# A nanobody against a Bermanella Hpt domain

The target is an Hpt (histidine phosphotransfer) domain protein from Bermanella, and the sequence used may be just one domain of it. The binder is a 115-residue nanobody (VHH), numbered sequentially along its chain rather than by an antibody scheme.

Target sequence: MSSIDQHQMSELKEIMEDDFQDLIDTYLRDTERKLSDIQQALDAGDSQKVGELAHSLKGASANICALPLSELCATLERQGKSNDLQSSPQILQSIQTEYQSVKTALNQL

Starting nanobody: QVQLVESGGALVQPGGSLRLSCAASGFTSPIYRLRWYRQAPGKEREWVAGMFYVFGSISYEDSVKGRFTISRDDARNTVYLQMNSLKPEDTAVYYCNVRSLGLYWGQGTQVTVSS

The predicted pose of the binder on its target:
């Protein structure tokens, strides 16, 4: 499955017109900050914060047509809400890997 | 029919506060982002603050950071600009601007900061 749904992205680009590049730049900047914040929350064992940040990143990723990344964030969100972070380091690693694929795809638009 | 209506502009003393509203109605397509602009007499319209609805991201022009705050009420389809510590240089007509299917502007609301 592609990291970015290209049909949905093509529609988004048409809708956003001159705003499209700002949309992409904002997503990339905000996501890199959120990934750092998630790592810090995970290191502190703050499961509520992990859940909140994952929820935010899940929504942002879906809105940029990055559904595989959004699904990984949904998994991390559930772990945070369940106060069960045992496998959260592995999920965060998968999120970071998928984010790099998303970033590469967004930079090629 | 699509409408954006700004309100809340007034005459206020330096150091005072105002809250502007931008009420959106008639949109049948999603709103992707909203920005506040302002235009002082004889000057170009300048960006003040903005929000991408799709991310919840908020940003501010440097001269208003820490003084102005965007918030929203989705139930009323309204975005607010809380303006604190107002200065004479904040005097302008304030406009909201929305990207949806198309680009839409409100009519503006006058803010005057004067002793």
């Amino acid at each position: 499955m592609s990291s970015i749904d290209q049909h949905q992205m093509s529609e988004l680009k048409e809708i956003m017109e001159d705003d499209f590049q700002d949309l992409i730049d904002t997503y990339l900047r905000d996501t890199e900050r959120k990934l750092s914040d998630i790592q810090q929350a995970l290191d502190a064992g703050d499961s509520q914060k992990v859940g909140e940040l994952a929820h935010s990143l899940k929504g942002a990723s879906a809105n940029i047509c990055a559904l595989p990344l959004s699904e990984l964030c949904a998994t991390l969100e559930r772990q945070g809400k369940s106060n069960d972070l045992q496998s959260s380091p592995q999920i965060l690693q998968s999120i970071q890997t998928e984010y790099q694929s998303v970033k590469t795809a967004l930079n090629q638009l | 029919q699509v409408q954006l209506v700004e309100s809340g502009g007034a005459l206020v003393q330096p150091g005072g506060s105002l809250r502007l509203s931008c009420a959106a109605s008639g949109f049948t397509s999603p709103i992707y982002r909203l920005r506040w602009y302002r235009q002082a007499p004889g000057k170009e319209r300048e960006w003040v603050a903005g929000m991408f609805y799709v991310f919840g991201s908020i940003s501010y022009e440097d001269s208003v950071k820490g003084r102005f705050t965007i918030s929203r009420d989705d139930a009323r389809n309204t975005v607010y600009l809380q303006m604190n510590s107002l200065k004479p240089e904040d005097t302008a007509v304030y406009y909201c601007n929305v990207r949806s299917l198309g680009l839409y502007w409100g009519q503006g609301t006058q803010v005057t900061v004067s002793s």

The target's site is mostly helical. Leu12, Ile15, Met16, Leu23, Tyr27, Ala60 and Ile64 supply nonpolar surface, interspersed with polar Thr26 and Asn63 and acidic Glu11, Glu17, Asp19, Asp22 and Asp30. All structures and outcomes here come from computation, and no affinity is measured.

At the start, the nanobody's CDR1 lays Tyr32 against target Leu12, Ile15 and Met16, while Arg33 pairs with Asp19, and Arg35 with Asp19 and Asp22. CDR2 covers the stretch from Asp22 to Asp30 and reaches Ala60, Asn63 and Ile64. CDR3 sits by Ile15, Met16, Glu17 and Asp19.

Each trial edits the reference, meaning the best design so far, and is compared with it. Edited residues always belong to the binder.

## The Glu11 edge and the helical face

Binding after Ile31Pro + Leu101Arg is predicted to be stronger. Leu101 in CDR3 rests against target Ile15. Arg101 keeps that contact and adds a salt bridge to Glu11, as suits a side chain with a long aliphatic stem and a charged tip. Position 31 makes no steady contact as either residue. The salt bridge is the likelier explanation, but an effect of proline on the shape of CDR1 cannot be excluded. Both edits enter the reference.

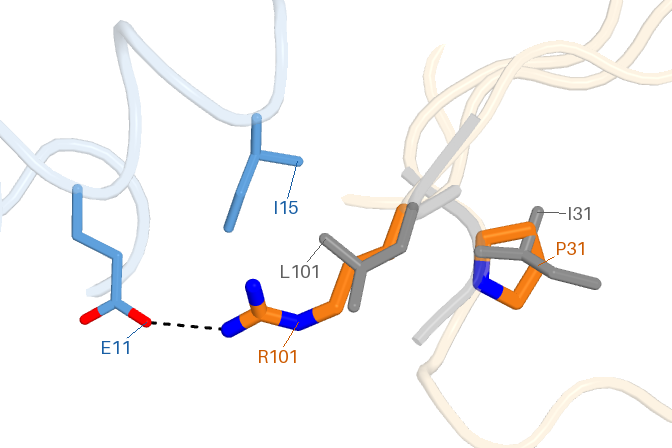
Ile31Pro + Leu101Arg near target Glu11 and Ile15, with old side chains in gray, new ones in orange and target residues in blue. Here and below, any dashes link polar atoms that lie close in one sampled model; the text follows the consensus of the predictions, so the two can differ.

In the Arg35Ser + Phe52Asn + Phe55Tyr + Arg99Lys variant, predicted recognition of the target is far poorer than in the reference. The model cannot place this nanobody with confidence, so there are no new contacts to read. The edits remove Arg35's salt bridges and the Phe52 ring that lies on target Asp22, Leu23 and Thr26. They also add a hydroxyl to Phe55 beside Leu23 and Tyr27, and alter Arg99's pairing with Glu17 and Asp19. No single edit can be blamed, and none is kept.

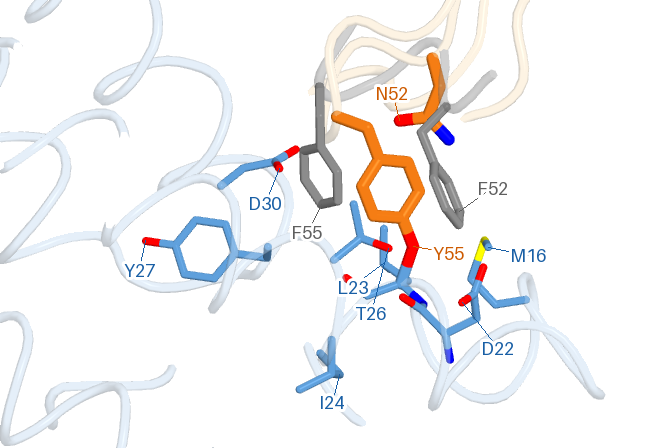
Phe55Tyr and Phe52Asn, with target Met16, Asp22, Leu23, Thr26 and Tyr27.

Against the target, Phe55His makes for a worse binder in the prediction. Phe55 in CDR2 nestles among target Leu23, Thr26, Tyr27, Ala60 and Ile64. Histidine keeps all of these except Ile64 and adds hydrogen bonds to Thr26 and the Leu23 backbone. Binder Arg33, Phe52 and Val54 also gain some packing. The new bonds probably fail to repay the cost of taking a polar ring out of water and into a largely nonpolar patch. Phe55 stays.

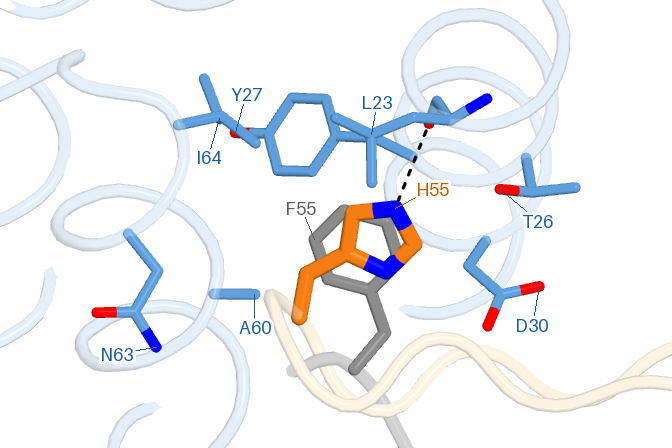
Phe55His among target Leu23, Thr26, Tyr27, Ala60 and Ile64.

Swapping in Tyr32Val + Phe52Trp + Val54Asn + Ser100Ile is expected to leave a much weaker binder. Val32 reaches only target Met16, giving up Leu12 and Ile15. Trp52 keeps the old ring's contacts and adds Met16, while Asn54 stays against target Asn63 but loses the backbone hydrogen bond to it. Ile100 has no steady contact where serine grazed Ile15, and the salt bridge to Asp22 passes from binder Arg35 to Arg33. A small residue at 32 and a bulky one at 52 may together unsettle the fit. The set is dropped.

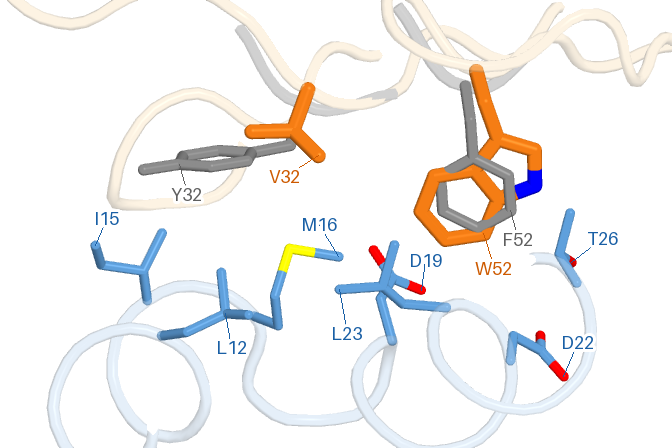
Phe52Trp and Tyr32Val, with target Leu12, Ile15, Met16, Asp22, Leu23 and Thr26.

## CDR1 and the Asp19 cluster

As for Arg33Leu, the modelled binder ends up binding worse. Leucine still touches target Asp19 but cannot form arginine's salt bridge. Binder Arg35 also lets go of Asp22, although Arg99 gains a hydrogen bond to the Met16 backbone. In this setting, weaker charge pairing with the acidic cluster is a plausible cause. The reference keeps Arg33.

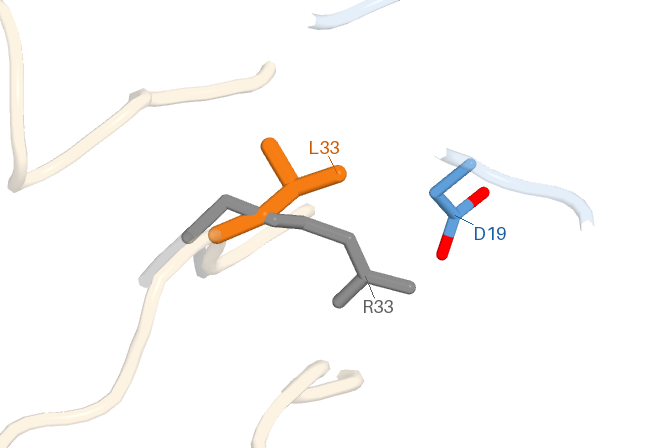
Arg33Leu beside target Asp19.

Binding after Arg33Asn + Arg101Gly is predicted to be far weaker, and no reliable arrangement of the complex emerges. Neither new residue can make the old salt bridges, from 33 to target Asp19 and from 101 to Glu11. Glycine also has no side chain to cover Ile15. Losing positive charge at both places probably suits this acidic surface poorly, and both edits are discarded.

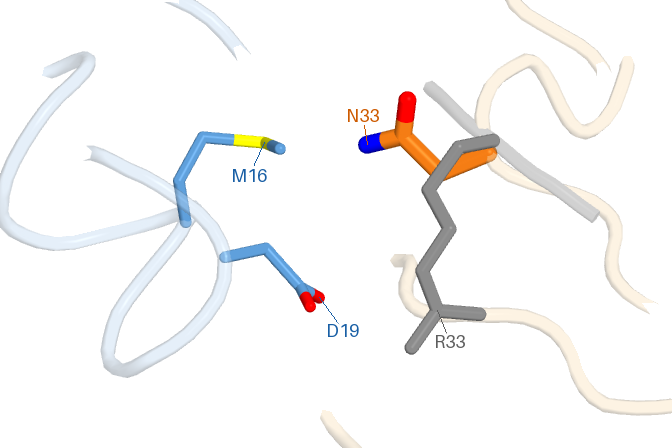
Arg33Asn near target Met16 and Asp19, with the variant laid onto the earlier design's pose.

In the Arg33Lys variant, computed recognition is poorer than in the reference. Lysine keeps the charge but pairs with target Asp22 instead of Asp19. Binder Arg35 loses its own bridge to Asp22, and Val54 loses its backbone hydrogen bond to Asn63. Charge alone therefore seems insufficient, and where the side chain places it may affect neighboring contacts. The reference is unchanged.

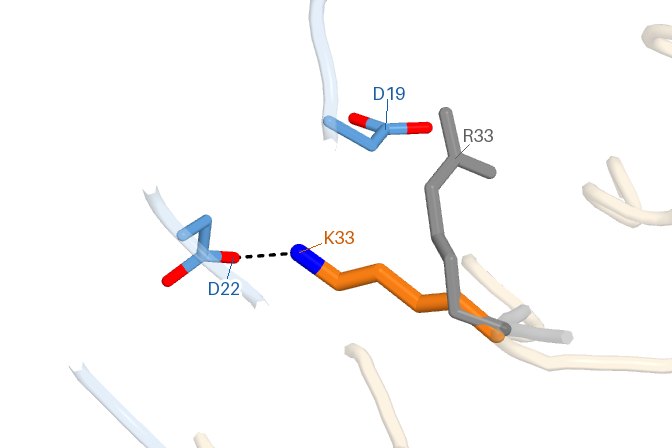
Arg33Lys with target Asp19 and Asp22.

## CDR2 and the flanking loops

Val54Lys + Ser57Gly makes for a worse predicted binder. Lys54 still leans on target Asn63, but without valine's backbone hydrogen bond. Gly57 bonds to Asp30 through its backbone, replacing the bond serine made. Between them, binder Phe55 gains contact with Asn63 and loses Tyr27. This suggests a small, unfavorable shift of CDR2 that either edit could cause. Neither is carried forward.

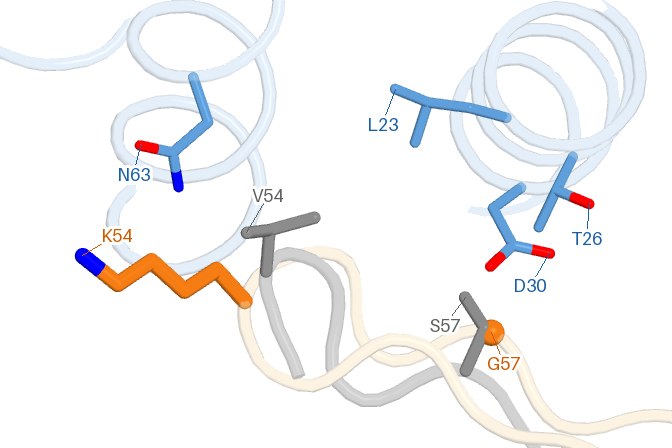
Val54Lys + Ser57Gly, with target Leu23, Thr26, Asp30 and Asn63.

Swapping in Tyr32Arg + Arg33Lys + Phe52Leu + Ser100Thr leaves a binder computed to be much weaker. Arg32 keeps target Leu12 and Ile15, loses Met16 and hydrogen-bonds to Asn63. Lys33 pairs with Glu17 and Asp19 and engages Met16, and Thr100 only brushes Ile15, as serine did. Leu52 leaves Asp22, Leu23 and Thr26 for Met16 and Asp19.

Although binder Arg99 picks up Ile15, Arg35 loses Asp22, Val54 its bond to Asn63 and Ser57 its bond to Asp30. The gains around Met16 apparently do not offset a looser hold on the rest of the site, and the reference stands.

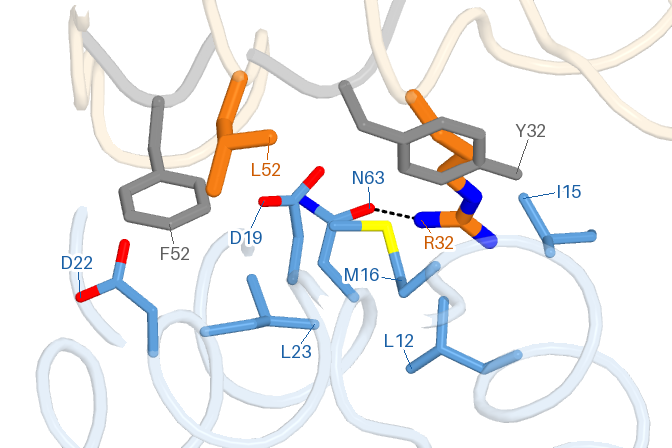
Phe52Leu and Tyr32Arg, with target Leu12, Ile15, Met16, Asp19, Leu23 and Asn63.

As for Val54Ser + Arg99Gly, the nanobody is expected to bind far worse, and its position on the target is uncertain. Serine offers target Asn63 less nonpolar surface than valine. Glycine removes the arginine that lies along Met16 and Glu17 and pairs with Glu17 and Asp19. The latter looks like the larger chemical loss, but this trial cannot separate them. Both edits are dropped.

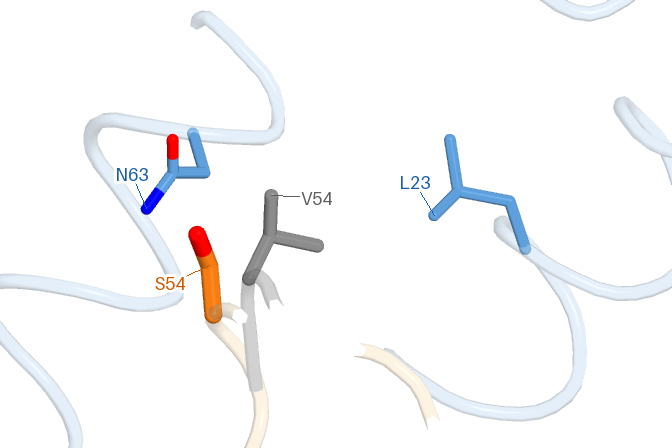
Val54Ser near target Leu23 and Asn63, with the variant laid onto the earlier design's pose.

Binding after Phe52Arg alone is predicted to be far weaker, with no trustworthy model of the complex. In the reference, the phenyl ring lies across target Asp22, Leu23 and Thr26. An arginine might seem a natural partner for Asp22, but this spot appears to need the flat, nonpolar ring more than another charge. Phe52 stays.

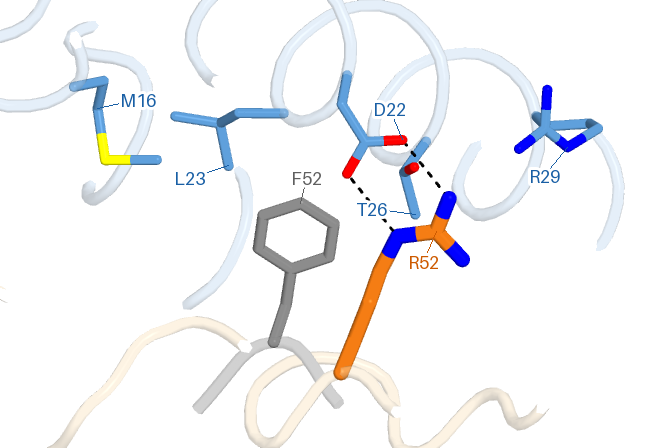
Phe52Arg, with target Met16, Asp22, Leu23, Thr26 and Arg29.

In the Tyr32His + Arg101Lys variant, modelled recognition falls below that of the reference. His32 retains target Met16 but loses Leu12 and Ile15. Lys101 makes no salt bridge to Glu11 and only skims Ile15, and binder Val54 loses its hydrogen bond to Asn63. Both new side chains are shorter, and together they leave Ile15 largely uncovered, which may explain the decline. The pair is not kept.

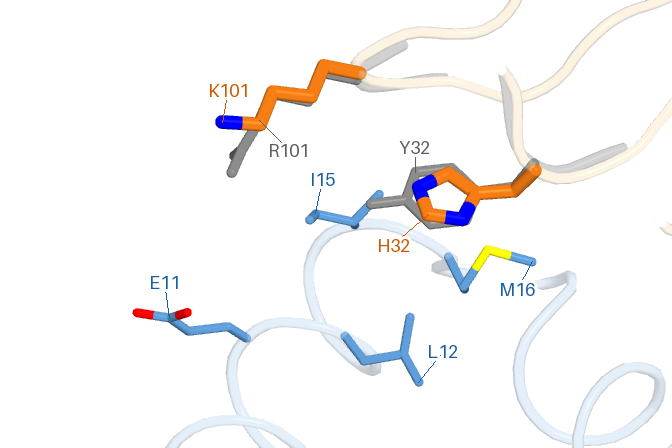
Tyr32His + Arg101Lys, with target Glu11, Leu12, Ile15 and Met16.

Against the target, Phe52Tyr + Arg99Leu makes for a far worse predicted binder, whose placement is unresolved. Tyrosine keeps the ring but brings a hydroxyl to the area around target Asp22 and Leu23. Leucine could cover Met16 but cannot pair with Glu17 or Asp19. Either change could be responsible, and the reference keeps both original residues.

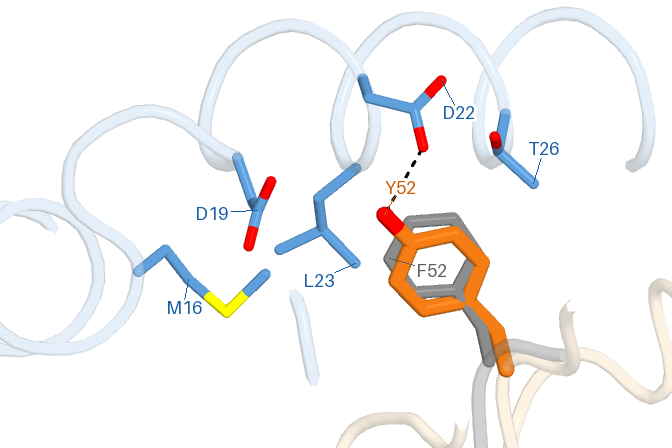
Phe52Tyr, with target Met16, Asp19, Asp22, Leu23 and Thr26.

Swapping in Arg35Ser + Phe52Ser is expected to leave a much weaker binder, again without a dependable binding orientation. Serine can supply neither Arg35's charge for target Asp19 and Asp22 nor Phe52's broad contact with Leu23 and Thr26. The middle of the interface probably loses both its charge match and its close fit. Neither edit is retained.

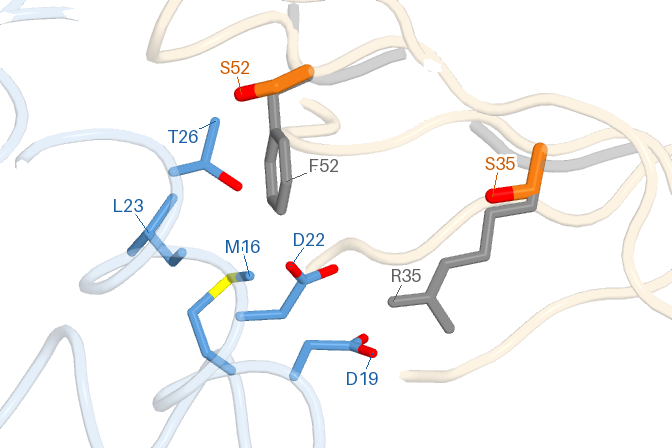
Phe52Ser + Arg35Ser near target Asp19, Asp22, Leu23 and Thr26, with the variant laid onto the earlier design's pose.

## The nonpolar patches around Leu23 and Ile15

As for Phe55Leu, the nanobody ends up binding better in the prediction. Leucine keeps target Leu23, Thr26 and Tyr27 but gives up Ala60 and Ile64, while binder Phe52 gains contact with Met16. Taken with the histidine trial, this suggests that nonpolar character matters more at 55 than aromaticity. The smaller side chain may let CDR2 settle more comfortably, though the contacts do not establish this. Leu55 joins the reference.

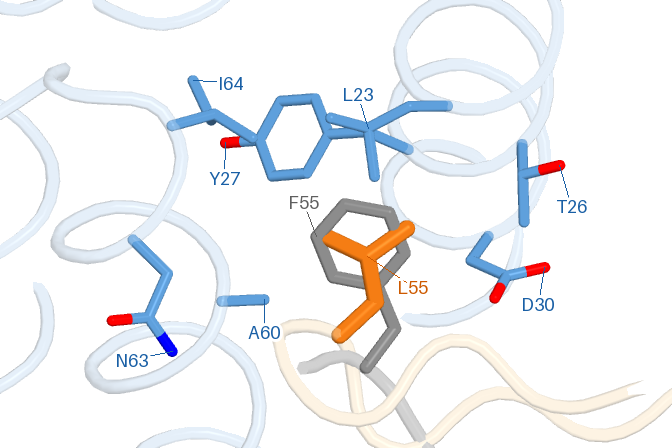
Phe55Leu among target Leu23, Thr26, Tyr27, Ala60 and Ile64.

Binding after Tyr32Leu + Arg33Leu + Tyr53Leu + Gly56Asn is predicted to be stronger. Leu32 keeps nonpolar contact with target Ile15 and Met16 but loses Leu12. Leu33 rests on Asp19 without a salt bridge, and binder Arg35 loses Asp22. Positions 53 and 56 make no steady contact before or after.

These contacts do not explain the gain, especially as Arg33Leu alone fared worse on the earlier reference. The accompanying edits, or the presence of Leu55, may change how the loops fit, but no individual edit can take the credit. All four are carried forward.

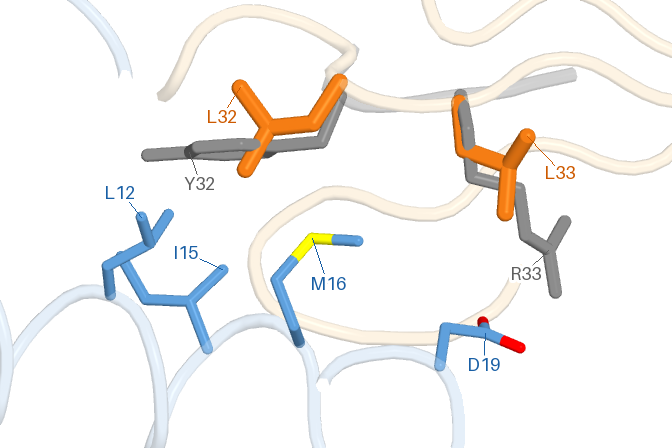
Tyr32Leu and Arg33Leu, with target Leu12, Ile15, Met16 and Asp19.

## The whole interface

The best design overall carries Ile31Pro + Tyr32Leu + Arg33Leu + Tyr53Leu + Phe55Leu + Gly56Asn + Leu101Arg. It is predicted to bind far better than the starting nanobody, and its interface is modelled with confidence. In this model, binder Leu55 also reaches target Ala60, and Arg99 hydrogen-bonds to the Met16 backbone.

Final nanobody: QVQLVESGGALVQPGGSLRLSCAASGFTSPPLLLRWYRQAPGKEREWVAGMFLVLNSISYEDSVKGRFTISRDDARNTVYLQMNSLKPEDTAVYYCNVRSRGLYWGQGTQVTVSS

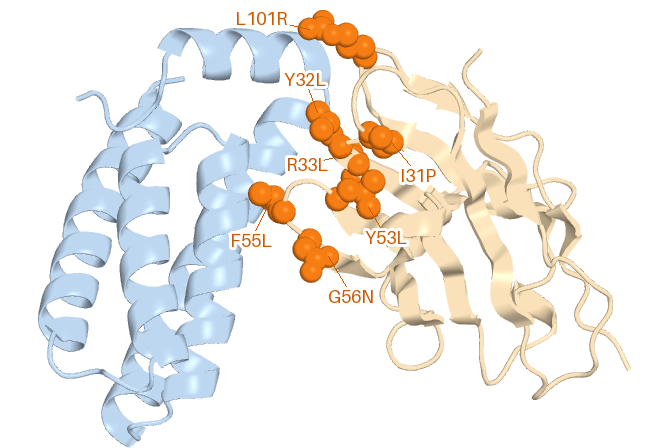
The whole final complex, with the target in pale blue, the binder in pale orange and side chains that differ from the start as orange spheres.

## What this target wants

The predictions favor a nonpolar center with arginines reaching the acidic residues beside it. Binder Phe52 covers target Met16, Asp22, Leu23 and Thr26. Every variant that replaces it fares far worse, though only arginine is tested alone. At 55, facing Leu23 and Tyr27, leucine is favored over phenylalanine, and phenylalanine over histidine. Leucine at 32 covers Ile15 and Met16, but is supported only as part of a combination.

Among the charged positions, the predictions favor keeping Arg35 for target Asp19, Arg99 for Glu17 and Asp19, and Arg101 for Glu11 and Ile15, although all are varied only alongside other edits. Position 33 depends on context: arginine beats lysine or leucine as a single change, yet leucine belongs to the best design. Binder Val54 and Ser57 complete the interface with hydrogen bonds to target Asn63 and Asp30.

The predictions argue against putting charge at 52 or a polar ring at 55, stripping arginines from several positions at once, and assuming that lysine can stand in for arginine. They also caution against choosing an edit simply because it adds hydrogen bonds, since on this surface the better predicted design is sometimes the one that gives up a polar contact.